The site on this DUF1902 domain-containing protein from Rodentibacter myodis poses a mixed chemical problem. Its strands and helices set glutamates and arginines beside nonpolar side chains, so a binder must cover greasy surface without stranding the charges next to it. The binder here is a nanobody of 118 residues. All structures and effects described come from computation, and none from measurement.

Target sequence: MSVKNRLDRINPPYLVEVMYDVEDNVPSWIGTCDKLRLVTEGRTYEELQERVWEIAPEMHELQGYGKESDNIRISFIQTESHTEHQRLEM

Starting binder: QVQLVESGGGLVQPGGSLRLSCVDSRSDNDPAQMNWYRQAPGKERELVAALFSSGRKNYADSVKGRFTISRDNAKNTVYLQMRDLKPEDTAVYYCNLILSRGPSVIPWGQGTQVTVSS

Here is the predicted structure of the unmutated complex.
Amino acid sequence: MSVKNRLDRINPPYLVEVMYDVEDNVPSWIGTCDKLRLVTEGRTYEELQERVWEIAPEMHELQGYGKESDNIRISFIQTESHTEHQRLEM
Amino acid sequence: QVQLVESGGGLVQPGGSLRLSCVDSRSDNDPAQMNWYRQAPGKERELVAALFSSGRKNYADSVKGRFTISRDNAKNTVYLQMRDLKPEDTAVYYCNLILSRGPSVIPWGQGTQVTVSS
Repeated sequence: MSVKNRLDRINPPYLVEVMYDVEDNVPSWIGTCDKLRLVTEGRTYEELQERVWEIAPEMHELQGYGKESDNIRISFIQTESHTEHQRLEM
Repeated sequence: QVQLVESGGGLVQPGGSLRLSCVDSRSDNDPAQMNWYRQAPGKERELVAALFSSGRKNYADSVKGRFTISRDNAKNTVYLQMRDLKPEDTAVYYCNLILSRGPSVIPWGQGTQVTVSS
């Protein structure tokens, strides 16, 4: 019998969409997660990931999905348009 | 113990304007980010606007060009200026803050009702 194990292992990640954006002449890496009602930024992609990990556990509990100490999983998804890609160096 | 208090809601006709306020009762906060959310009946709570300490602003597509988020540091108050209001903007509006020191989210208060109806 593995019904409990299957339910315990069904732990879909929160999807954080990541994009590089320039608004008001200020470039930033922006991360959003609609399910967590989360939006944040960083000057680099690494800073953005750190901010997401700082915020997401608290939003998980605030939204009523569980406890801040839960072992949540996060997938970072980068999507860009042709225009956005042309603005990036690398 | 409620730290953030949302206010400024009310009943307004389509095309009207309202300015919401989010007052932080603790003056020693150092927010990196201030957010407005809304929840319409039967819908999930959605992000409406965000203001980052860098000065960057982010808006949901449905309100872009009509809503403006701003902050008055002297009053520890975050505003949401809403213009050209539509019936679909009817919701309870909430704010929260994300602090720059430590990974703390200051949870929203009881919210303020905005009703757009002819």

Numbering runs sequentially along each chain and follows no antibody scheme. Residues are the binder's unless assigned to the target. At the start, CDR1 and CDR2 face the target's strands, CDR3 lies along a helix, and the framework holds target Arg37. Each design is made from the template, the best binder so far.

When Gln33→Met + Ser104→Arg is introduced, predicted binding declines. Gln33 in CDR1 had hydrogen-bonded to target Thr40 and the Val39 backbone, and the backbone of Ser104 in CDR3 to target Glu58. Methionine lacks glutamine's amide, but the new complex cannot be placed reliably and neither edit can be singled out.

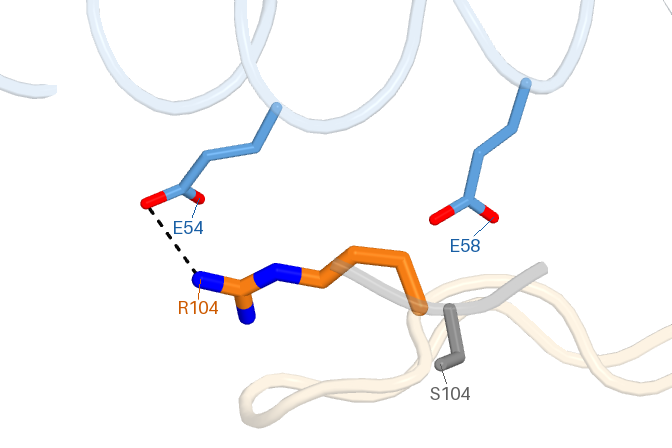
Ser104→Arg near target Glu54 and Glu58, with the old side chain in gray, the new one in orange and target residues in blue. Here and below, any dashes link polar atoms that lie close in one sampled model; the discussion ignores those that don't recur across predictions.

The predicted affinity conferred by Asn58→Phe in CDR2 about equals the template's. The ring rests on target Val39, which asparagine only grazed, but Gln33 loses its bond to target Thr40, perhaps offsetting the gain. The edit is not kept.

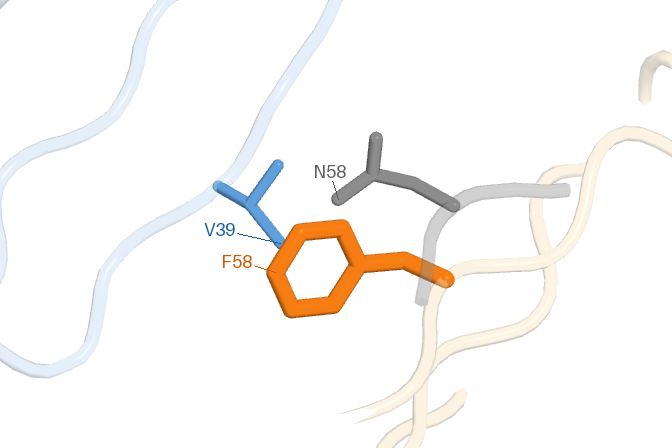
Asn58→Phe beside target Val39.

The binder bearing Phe52→Tyr is predicted to stick worse than the template. Phe52 in CDR2 covers target Val39, Thr40 and Glu41, whereas the tyrosine design has no dependable placement. There may be no room for the added hydroxyl.

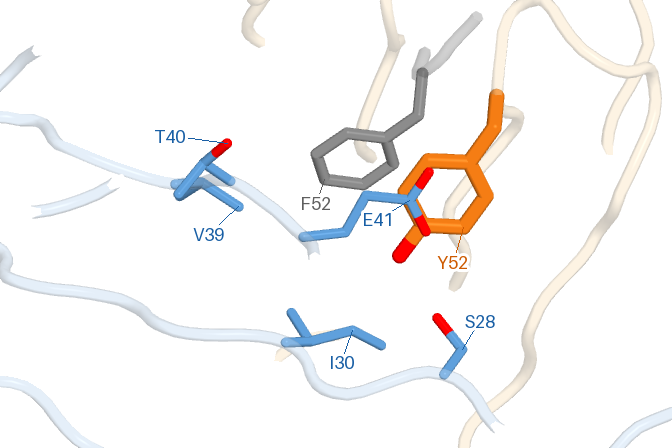
Phe52→Tyr among target Ser28, Ile30, Val39, Thr40 and Glu41.

Taken on its own, Val105→Phe in CDR3 appears binding-neutral in the model and is set aside. The ring still meets target Glu58 but gives up valine's backbone hydrogen bond to it and the contact with target Met59. Framework Tyr37 picks up that methionine, which may compensate.

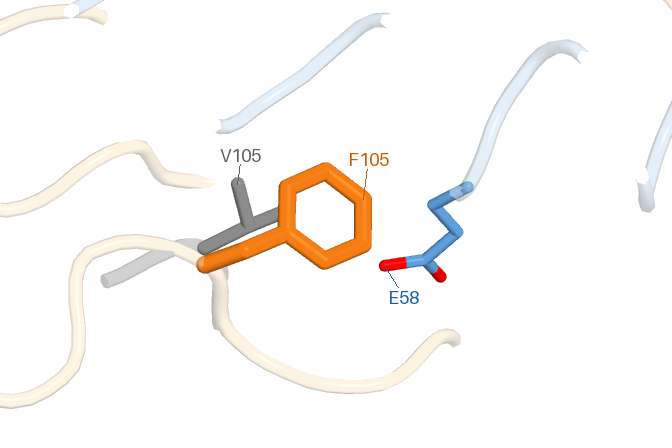
Val105→Phe by target Glu58, with the old binder laid onto the new pose.

With Asn58→Phe + Val105→Ile, predicted binding improves, and this design becomes the template. Phe58 lies against target Thr32 and Val39. Ile105 keeps valine's hold on target Glu58 and Met59 and extends to Leu62. Since Phe58 alone was neutral, isoleucine's extra nonpolar reach probably contributes, alone or in concert with the ring.

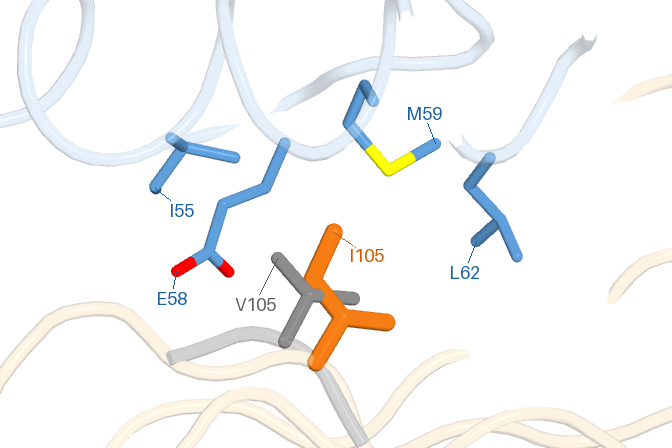
Val105→Ile against target Ile55, Glu58, Met59 and Leu62.

The computed affinity with Pro103→Gly in CDR3 exceeds the template's, and the edit is carried forward. Proline leaned on target Glu54, while glycine only skims target Arg51, Glu54, Ile55 and Glu58, and Gln33 loses its bond to target Thr40. These contacts do not explain the gain, though a freer backbone may let the loop settle along the helix.

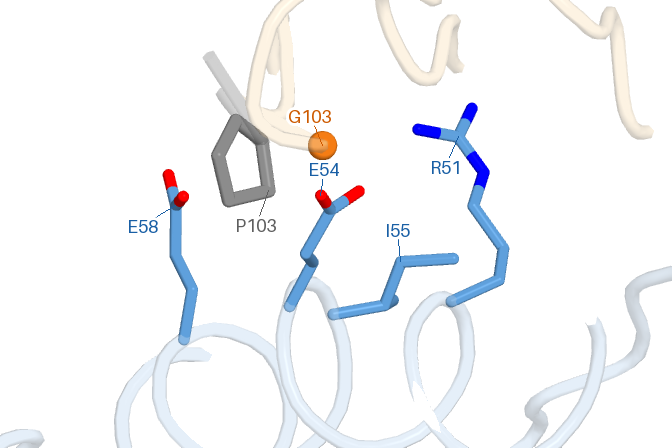
Pro103→Gly near target Arg51, Glu54, Ile55 and Glu58.

The binder bearing Phe52→Leu is expected to stick about as well as the template, which stays unchanged. The smaller side chain retains target Glu41 but releases Val39 and Thr40, and Phe58 leaves target Thr32. In apparent exchange, Gln33 regains target Thr40, Tyr37 meets target Met59 and framework Leu47 meets target Arg37.

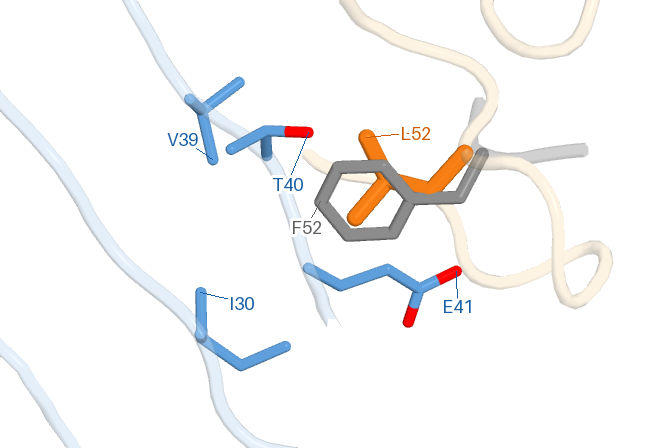
Phe52→Leu beside target Ile30, Val39, Thr40 and Glu41.

By itself, Gln33→Asn appears to disfavor binding in the model. The shorter amide makes the same hydrogen bond to the target's Val39 backbone, so the contacts leave the decline unexplained.

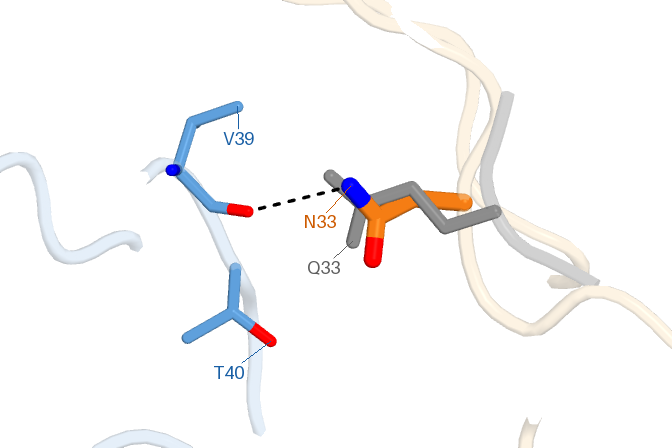
Gln33→Asn near target Val39 and Thr40.

When Ser104→Gly enters the template, predicted binding falls. Both residues merely brush target Glu58, but the backbone of Ser100 loses its hydrogen bond to target Arg51, even as Gln33 recovers target Thr40. A second consecutive glycine may leave CDR3 too loose.

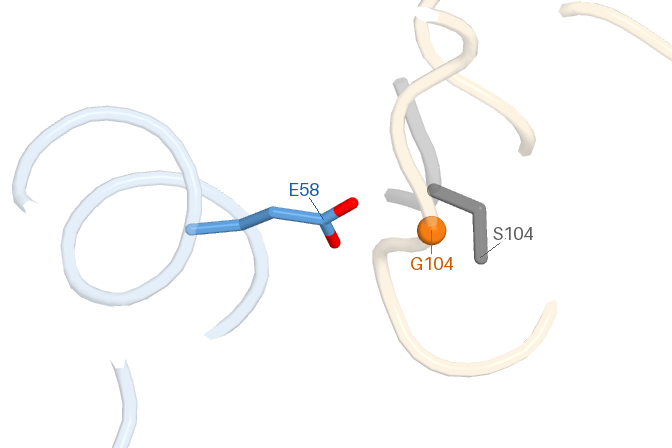
Ser104→Gly near target Glu58.

The affinity predicted for Ser104→Arg + Ile105→Val trails the template's. Arginine forms no salt bridge with nearby target Glu58, and valine falls short of target Leu62. The backbones of Leu99 and Ser100 also let go of target Arg51. Either edit could be responsible.

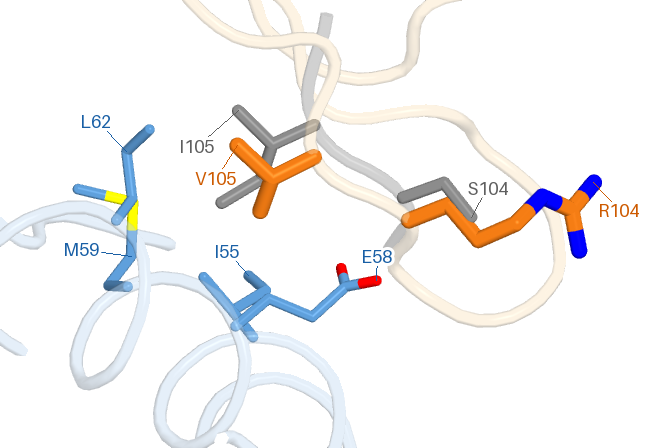
Ser104→Arg + Ile105→Val beside target Ile55, Glu58, Met59 and Leu62.

The binder bearing Gln33→Asn + Phe52→Leu is predicted to stick better and becomes the template. Asn33 keeps the bond to the target's Val39 backbone and adds bonds to target Thr40 and Arg51, while Leu52 covers target Val39, Thr40 and Glu41 as phenylalanine did. Ser54 and Arg56 gain hydrogen bonds to target Glu41 and Asp21, respectively. Neither edit helped alone, which suggests that the two shorter side chains together allow a closer approach to the strand.

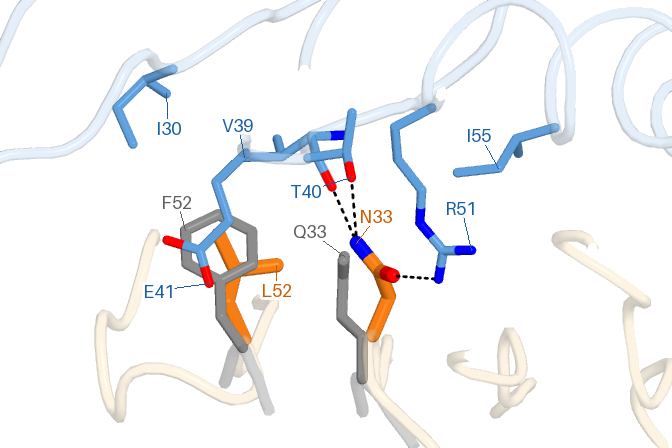
Gln33→Asn + Phe52→Leu among target Val39, Thr40, Glu41 and Arg51.

On its own, Asn33→Leu is computed to disfavor binding. Leucine is similar in size but its side chain cannot hydrogen-bond, and asparagine's bonds to target Val39, Thr40 and Arg51 give way to a glancing contact with Val39. The position appears to need polarity.

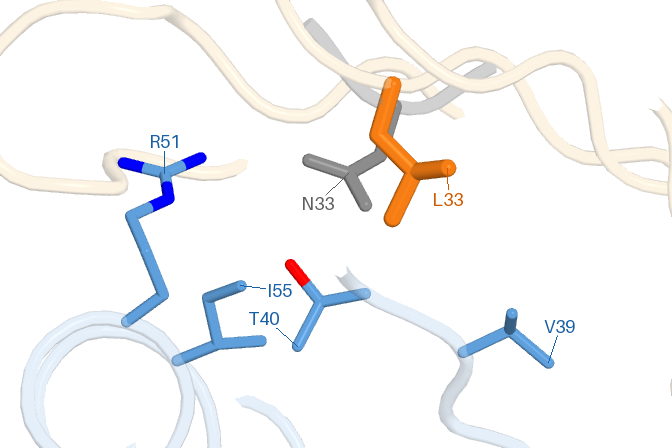
Asn33→Leu near target Val39, Thr40, Arg51 and Ile55.

When Asn96→Phe is introduced at the base of CDR3, modelled binding declines. The ring presses on target Met59, where asparagine only brushed Met59 and Leu62. However, Asn33 loses its bonds to target Val39 and Arg51, and Leu52 leaves target Thr40, suggesting that the bulk shifts the binder.

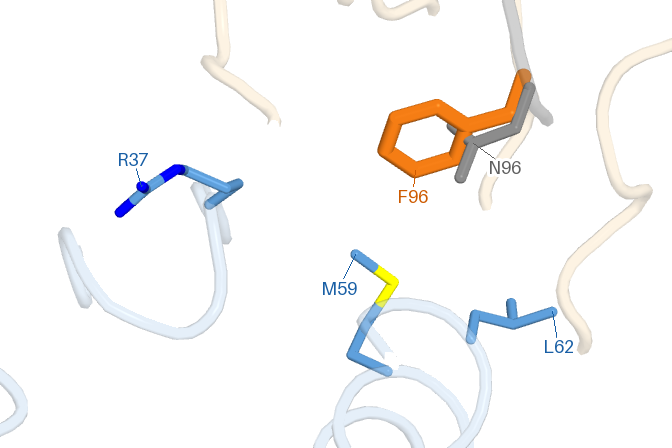
Asn96→Phe near target Arg37, Met59 and Leu62.

The predicted affinity conferred by Ala32→Ser in CDR1 exceeds that of the template, which this design replaces. Alanine scarcely reached target Arg51, whereas serine hydrogen-bonds to it. The small hydroxyl appears to supply a partner for the charged group without disturbing other contacts.

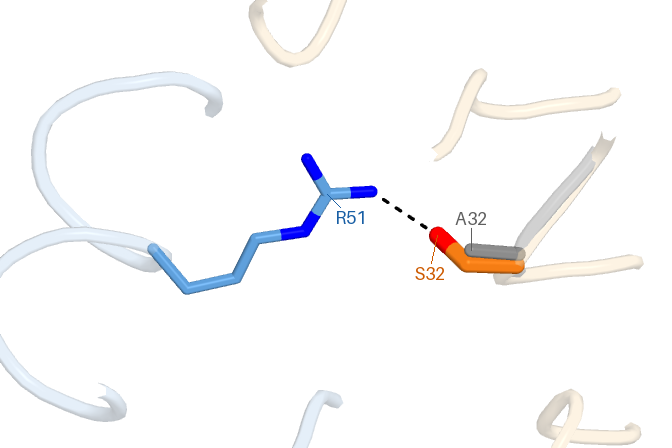
Ala32→Ser beside target Arg51.

The binder bearing Ser54→Thr + Ile105→Phe is predicted to stick far worse than the template. Thr54 in CDR2 meets target Val26 and still bonds to target Glu41, but no longer through its backbone. Phe105 makes no stable contact, forfeiting target Glu58, Met59 and Leu62, and Asn33 loses target Thr40 and Arg51. The ring is a plausible cause, although it was tolerated in place of valine earlier and is not isolated here.

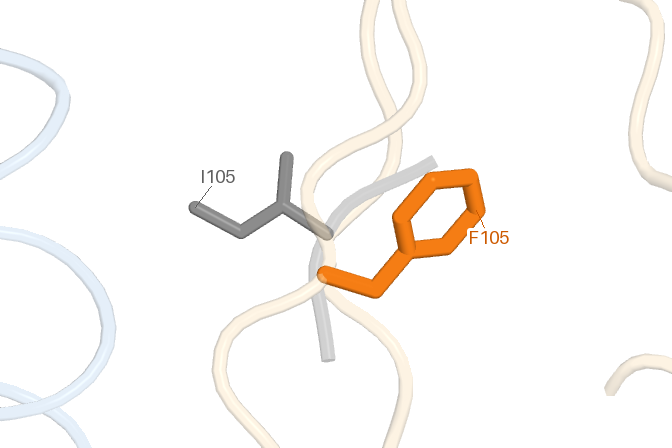
Ile105→Phe, with the old binder laid onto the new pose and no target residue close enough to draw.

Taken together, Leu52→Phe + Phe58→Ser strongly disfavor binding in the model. Phe52 covers the same strand residues as leucine, but Ser58 gives up the ring's cover of target Ile30 and Val39, and framework Trp108 leaves target Leu62. Both the uncovered patch and the return of Phe52 alongside Asn33, unfavorable before, may contribute.

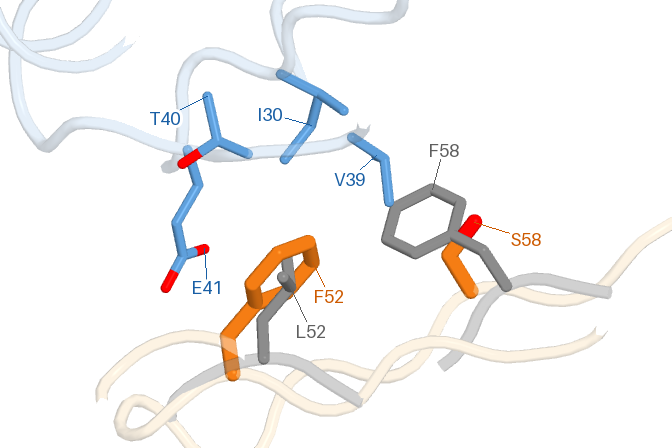
Leu52→Phe + Phe58→Ser by target Ile30, Val39, Thr40 and Glu41.

With Leu52→Trp + Ser104→Thr, predicted binding drops steeply. Leu52 had fitted against target Val39, Thr40 and Glu41, and Ser104 had grazed target Glu58, but the new arrangement is too uncertain to assign contacts. Crowding by tryptophan would agree with the tyrosine result, though threonine may share the cost.

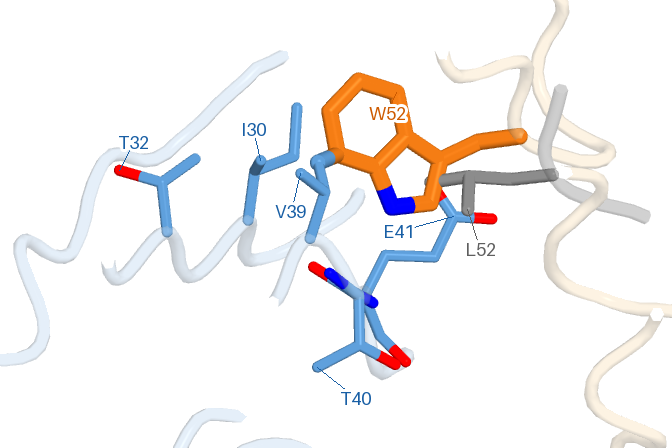
Leu52→Trp among target Ile30, Thr32, Val39, Thr40 and Glu41.

The computed affinity with Phe58→Met + Gly103→Leu falls far below the template's. Methionine preserves the contacts with target Ile30 and Val39. Leu103 skims only target Glu58, where glycine also lay near Arg51, Glu54 and Ile55, and Asn33 loses target Arg51. This hints that bulk at 103 displaces the loop, but the edits are not separated.

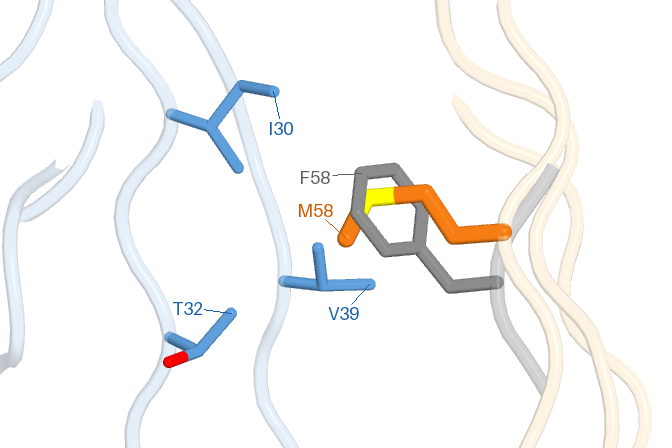
Phe58→Met beside target Ile30, Thr32 and Val39.

The binder bearing Asn33→Gln is expected to stick worse than the template. Glutamine keeps the bonds to target Val39 and Thr40 but misses target Arg51, and Leu52 slips off Thr40. With leucine at 52, the shorter amide seems the better fit.

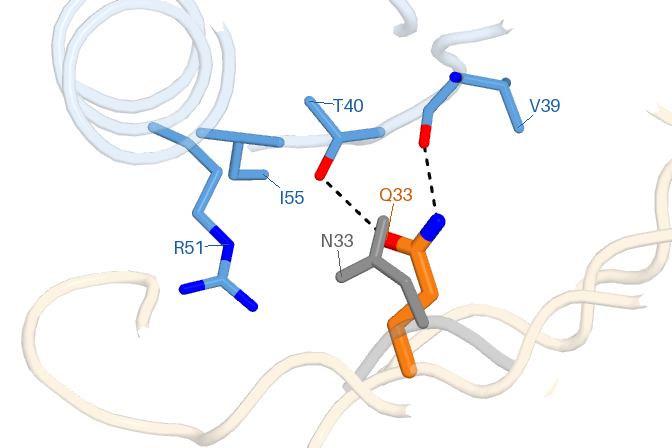
Asn33→Gln near target Val39, Thr40, Arg51 and Ile55.

The best design overall carries Ala32→Ser + Gln33→Asn + Phe52→Leu + Asn58→Phe + Pro103→Gly + Val105→Ile. Its interface is modelled with confidence, and its predicted binding is far better than the starting binder's.

Final binder: QVQLVESGGGLVQPGGSLRLSCVDSRSDNDPSNMNWYRQAPGKERELVAALLSSGRKFYADSVKGRFTISRDNAKNTVYLQMRDLKPEDTAVYYCNLILSRGGSIIPWGQGTQVTVSS

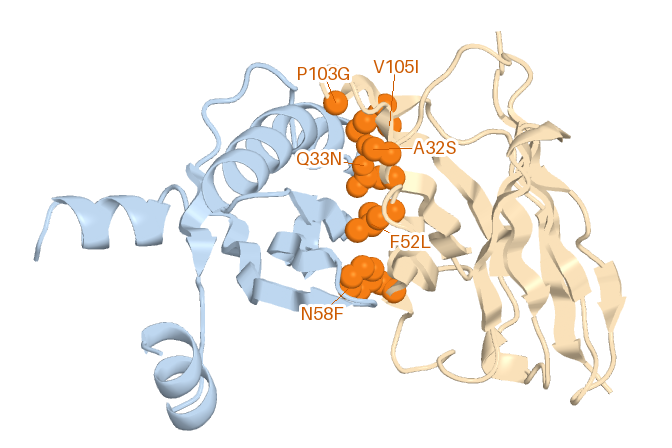
The whole final complex, with the target in pale blue, the binder in pale orange and side chains that differ from the start as orange spheres.

For this target, the predictions favor short polar side chains at binder positions 32 and 33. Serine and asparagine there engage target Arg51, as do the backbones of Leu99 and Ser100, and asparagine also ties down target Val39 and Thr40. That asparagine is favored together with a compact leucine at 52. Nonpolar cover comes from Phe58 over target Ile30 and Val39, and from Ile105 over target Met59 and Leu62, with Gly103 and Ser104 preferred in the loop before it.

The best model also retains Ser54 and Arg56 against the target's acidic Asp21, Glu23 and Glu41, framework Glu44 paired with target Arg37, Ile98 on target Ile55 and Trp108 on target Leu62, although none of these was varied alone. The predictions argue against a nonpolar residue at 33, rings larger than phenylalanine at 52, an aromatic ring at 96 and glycine at 104. From paired edits only, they also caution against bulk at 103, arginine at 104, serine at 58 and trading Ile105 for a ring.